# Designing a minibinder against a Rid family hydrolase

Target, a Rid family hydrolase from Alphaproteobacteria: MTSQLKAIVPAGMEGAGPAYGFAPGRVAGGFLFVAGQIGMDRNGNLGQTVQEQASMALNNLELVLKEAGCTLADVVVLNTFHVGDCTTVNEWFLPLKKDIFPAPYPAWTSMGITSLAIPGVLIEISAIAEMPNMRAG

Starting binder, 82 residues: DFEAAVNEQLARLREARAAGEKITSRMRYEVNKAVFPGDPDDSPELVALRQEKFRKMSDPSLTIDDIIRLLRQLRDEYRALQ

The site spans the target's helical residues E52, S55, M56, L58, N59, E62, L96, D99 and I100, along with loop residues R42, N43, N45 and Q48. The binder meets it with helix 2, helix 3 and the loop between them. All structures and outcomes here come from computation, and none has been measured.

Substitutions are always in the binder. Each variant is built on, and compared with, the current lead, which at first is the starting design.

## Helix 2 and its neighbours

What does S25→P do near the start of helix 2?

Prediction: The modelled interface deteriorates. S25 rests against the target's L96, but the variant has no reliable placement, so its contacts cannot explain the decline.

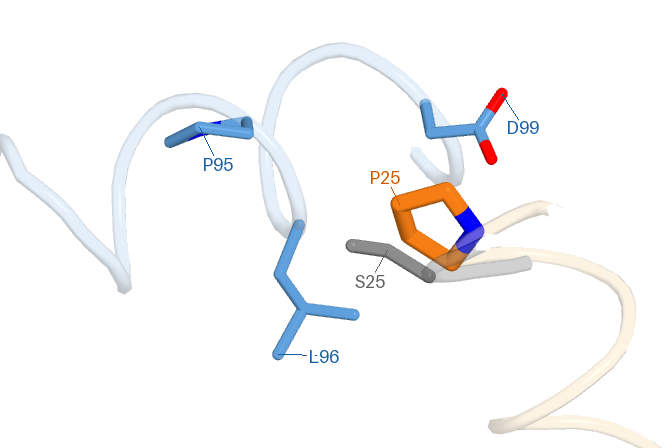
S25→P beside target P95, L96 and D99, with the old side chain gray, the new one orange and target residues blue. Throughout, dashed lines are the polar contacts of just the one model drawn; the text counts only contacts that most of the models share.

What about N32→L in helix 2 with Q51→R in helix 3?

Prediction: Computed binding falls sharply, and the docking becomes uncertain. In the lead, N32 hydrogen-bonds to target S55 and binder Q51 to target N45. Leucine's side chain cannot hydrogen-bond, and arginine is longer and charged, so either could be responsible.

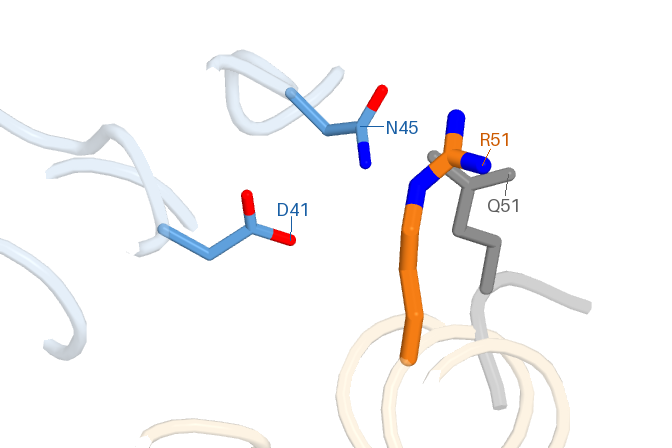
Q51→R near target D41 and N45.

How does F36→M fare in the loop after helix 2?

Prediction: Computed binding goes up, making this the current lead. F36 only grazes target D41, whereas methionine packs against target S55, M56 and N59. Its flexible chain probably settles where a rigid ring cannot. Binder N32 and F54 also gain packing on S55, although P37 and R50 lose their hydrogen bonds to the target's R42 and N43.

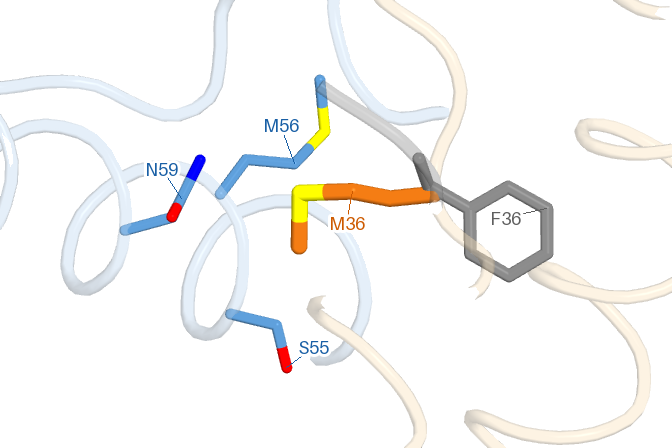
F36→M among target S55, M56 and N59.

What happens with Y29→D and N32→S, both in helix 2?

Prediction: The modelled interface deteriorates badly, leaving no dependable pose. Y29 lies against target S55, L58, L96 and I100, and hydrogen-bonds to E62 and the backbone of L58 and N59. Aspartate would remove the ring and bring negative charge near E62, while serine may be too short to replace N32 against S55.

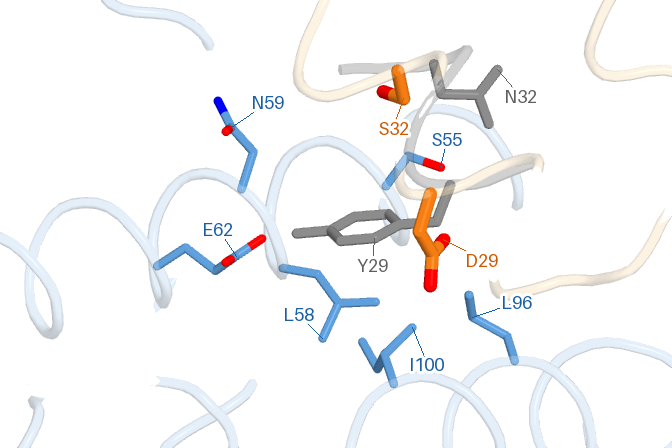
Y29→D and N32→S laid onto the earlier design's pose, with target S55, L58, N59, E62, L96 and I100.

And if N32→S comes with P37→K in the loop?

Prediction: Computed binding goes far down, with no clear binding position. N32's hold on target S55 is again at stake. P37 merely brushes target D41, but its ring may stiffen the loop, so the substitutions cannot be told apart.

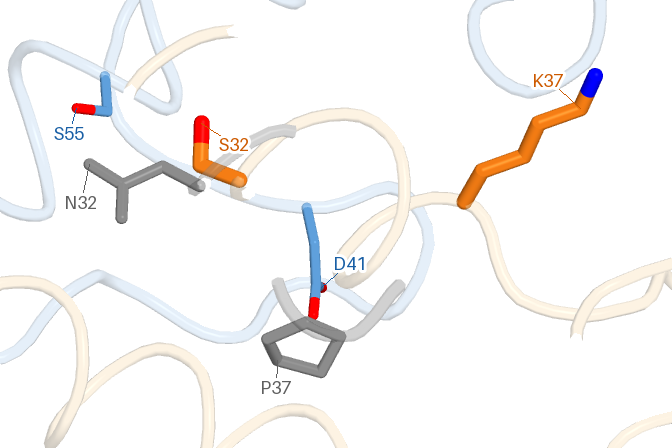
N32→S and P37→K with target D41 and S55.

## The central loop and the helices around it

What is the effect of F54→L in helix 3?

Prediction: This substitution alone makes the modelled interface much worse and the pose unreliable. F54 packs against target E52, S55 and M56. Leucine is also hydrophobic, which suggests that this patch needs the ring's size or flat shape.

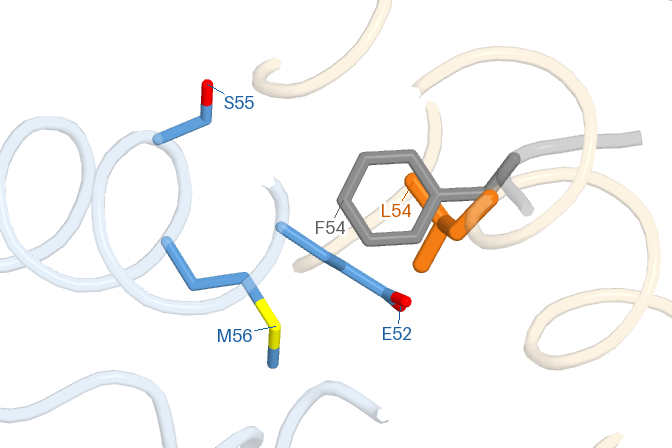
F54→L against target E52, S55 and M56.

How do the loop substitutions P37→G and P40→L turn out?

Prediction: There is a steep drop in computed binding, and no convincing complex. Both prolines have only glancing contact with the target, P37 at D41 and P40 at R42 and N43. Replacing them may loosen the loop that carries binder M36.

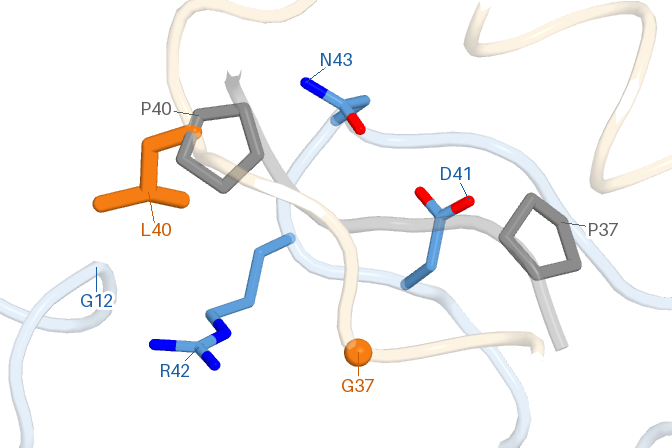
P40→L and P37→G near target D41, R42 and N43.

What comes of E15→A in helix 1 together with S25→P?

Prediction: The modelled interface improves, and both substitutions enter the current lead. Proline keeps serine's packing on target L96 and D99 and adds P95, while giving up a backbone hydrogen bond to D99. Its nonpolar ring plausibly suits P95 and L96. Position 15 has no lasting target contact before or after. Since S25→P alone set the starting design back, the gain may depend on A15, M36 or both.

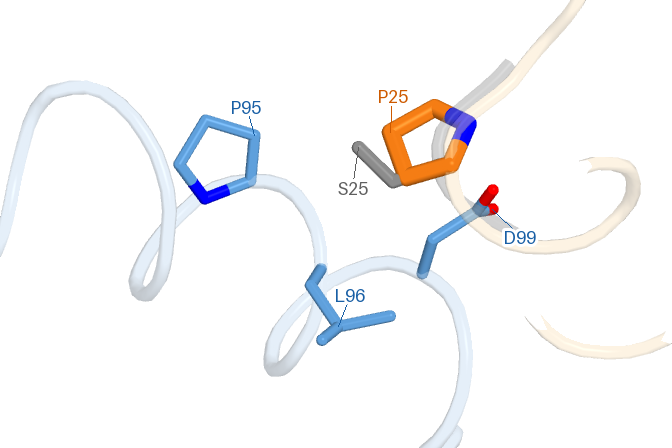
S25→P against target P95, L96 and D99.

What follows from M36→Y in the loop and R55→A in helix 3?

Prediction: Computed binding plunges, and the binder's placement is in doubt. Tyrosine puts a rigid ring where methionine fits against target S55, M56 and N59. Alanine cannot reproduce R55's hydrogen bond to target Q48 and offers little to pack on E52. Both may contribute.

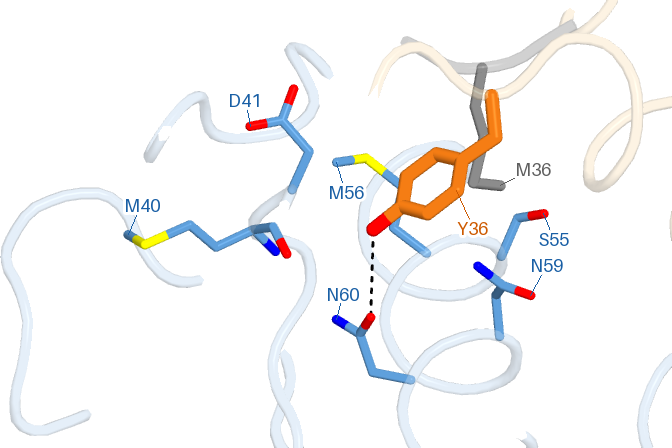
M36→Y with target D41, S55, M56 and N59.

## Helix 3 and the loops at its ends

How does R55→K do alongside P60→Y, just past helix 3?

Prediction: Computed binding goes down. Lysine still packs on target E52 but loses arginine's hydrogen bond to Q48. Tyrosine packs on target Q51 and W92, where proline only skims Q51. The added packing may not make up for the lost bond or the loop's lost rigidity.

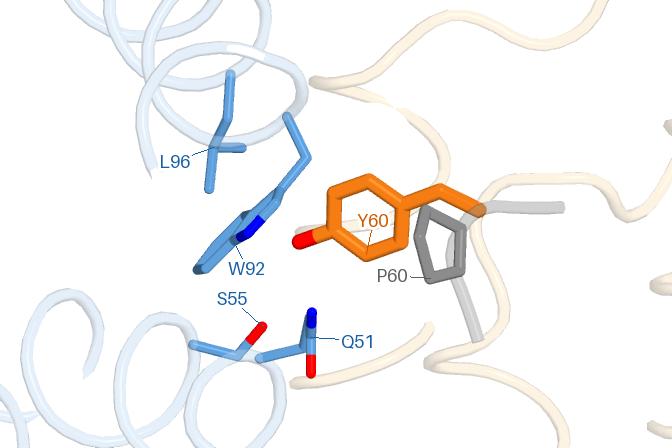
P60→Y near target Q51 and W92.

What about G38→L in the loop with F54→S in helix 3?

Prediction: The modelled interface deteriorates severely, without a trustworthy pose. Serine removes the ring that covers target E52, S55 and M56, a likely cost given F54→L. G38 lightly touches target D41, R42 and N43, and leucine could also crowd that spot.

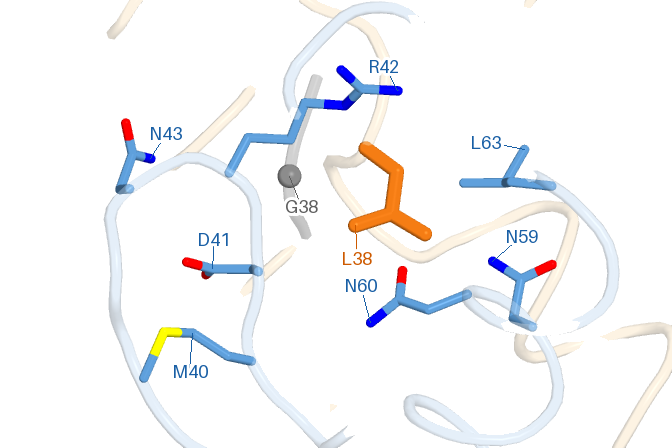
G38→L beside target D41, R42, N43 and N59.

What does D41→N do in the binder's loop?

Prediction: Computed binding declines. Neither residue keeps up a target contact, though binder Y29 loses its packing on target L96. Removing the charge may act indirectly, but the contacts do not show how.

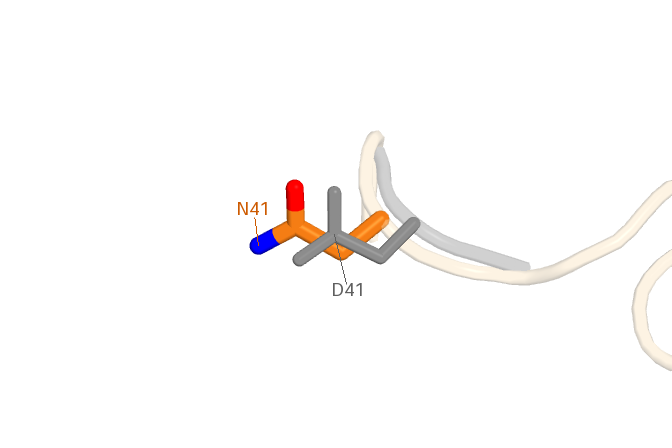
Binder D41→N, with no target residue close enough to draw.

## Across helices 2 and 3

How does the pair K33→Y and Q51→S fare?

Prediction: A large fall in computed binding leaves the pose unsettled. In helix 2, K33 packs on target N59 and forms a salt bridge with E62, which neutral tyrosine cannot do. Binder Q51 now hardly reaches target N45, so the lysine is the likelier loss, though it is not tested alone.

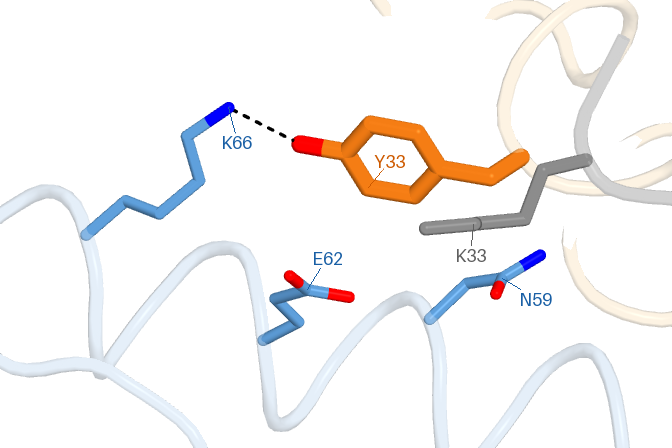
K33→Y near target N59, E62 and K66.

What happens when R26→M in helix 2 accompanies F54→L?

Prediction: The modelled interface is far poorer, with no secure docking. R26 packs on target D99 and I100 and hydrogen-bonds with D99. Methionine lacks its charge and side-chain donors, but F54→L is very damaging by itself, so little can be concluded about position 26.

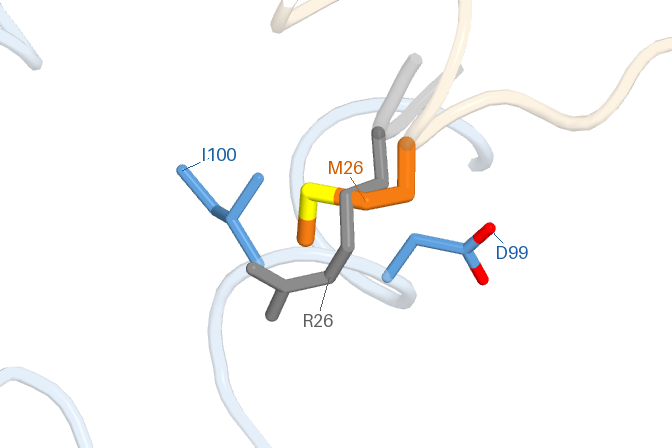
R26→M beside target D99 and I100.

And T24→K, just before helix 2, with S58→R in helix 3?

Prediction: Computed binding goes down heavily, and no dependable arrangement emerges. T24 grazes target D99, and S58 sits against target Q51 and E52. Positive charges might seem suited to these acidic neighbours, but either long side chain may lack room.

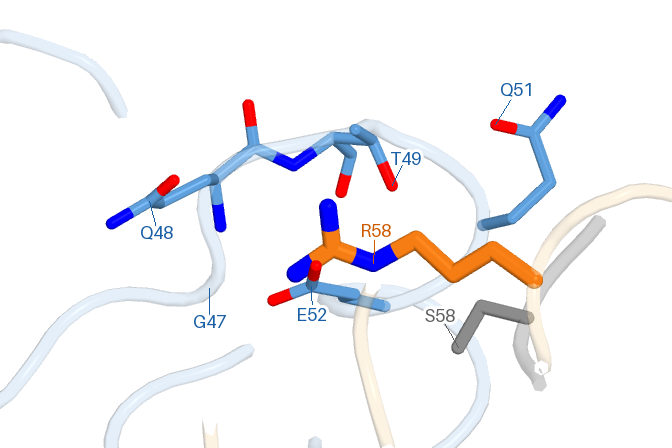
S58→R laid onto the earlier design's pose, near target Q48, Q51 and E52.

What do P25→E and F54→R do together?

Prediction: The modelled interface deteriorates greatly. Glutamate keeps the packing on target P95, L96 and D99 and adds a backbone hydrogen bond to D99, but puts like charges close together. Arginine forms a salt bridge with target E52 and still touches M56. However, binder positions 29, 32, 36 and 54 all stop packing on target S55, which may outweigh the new polar contacts.

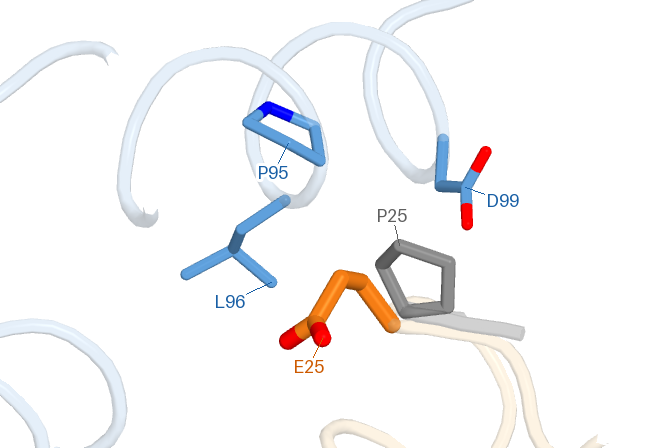
P25→E with target P95, L96 and D99.

What results from N32→H in helix 2 with D66→E in helix 4?

Prediction: Computed binding rises, and the current lead takes on both substitutions. Like asparagine, histidine hydrogen-bonds to target S55 and packs against it, perhaps more snugly with its ring. Position 66 makes no sustained target contact in either form. The contacts do not explain the gain or reveal which substitution supplies it.

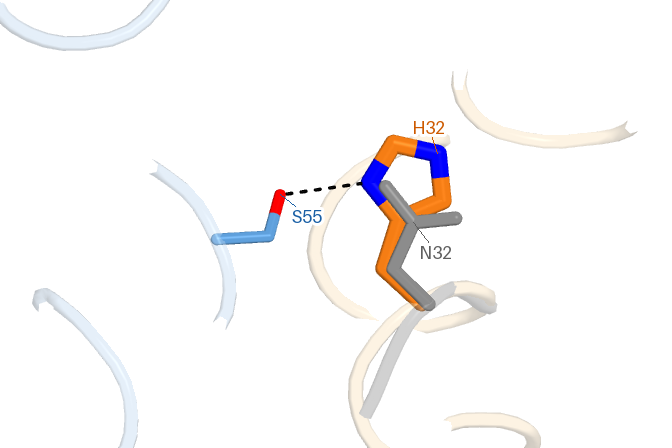
N32→H against target S55.

How do R26→S in helix 2 and R55→K in helix 3 turn out?

Prediction: The modelled interface worsens drastically, and its pose is unresolved. Serine probably cannot match R26's reach across target D99 and I100. Lysine at 55 may again forfeit the hydrogen bond to target Q48, so the cost could be shared.

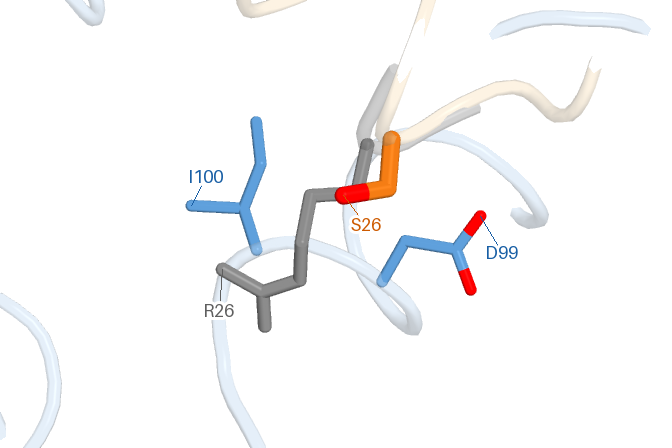
R26→S near target D99 and I100.

## The whole interface

The best design overall carries E15→A, S25→P, N32→H, F36→M and D66→E. Its computed binding is far better than the starting design's, and its interface is predicted with confidence.

Final sequence: DFEAAVNEQLARLRAARAAGEKITPRMRYEVHKAVMPGDPDDSPELVALRQEKFRKMSDPSLTIDEIIRLLRQLRDEYRALQ

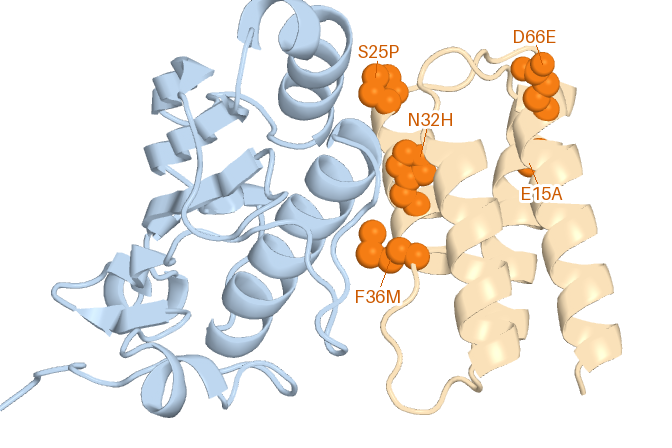
The final complex, with the target pale blue, the binder pale orange and side chains that differ from the start as orange spheres.

The predictions favor a binder that packs closely around the target's S55 and M56. The clearest evidence is for flexible methionine at binder position 36 and aromatic phenylalanine at 54, each tested through a single substitution. They are joined by Y29, reaching toward target L58, L96 and I100, and by a side chain at 32 that can both pack on and hydrogen-bond to S55, such as histidine or asparagine.

Around this centre, the models favor long, positively charged side chains: R26 at target D99, K33 at E62, and R55 at Q48 and E52. That evidence is less direct, because it comes from paired substitutions. Proline at 25 fits against target P95 and L96, but is favored only in the company of A15 and M36.

The predictions argue against shrinking binder Y29 or F54, or trading packing around target S55 for a salt bridge. They also suggest caution with bulky residues at binder positions 38 and 58, and with replacing the loop's P37, P40 or D41, even though these three make little or no contact with the target.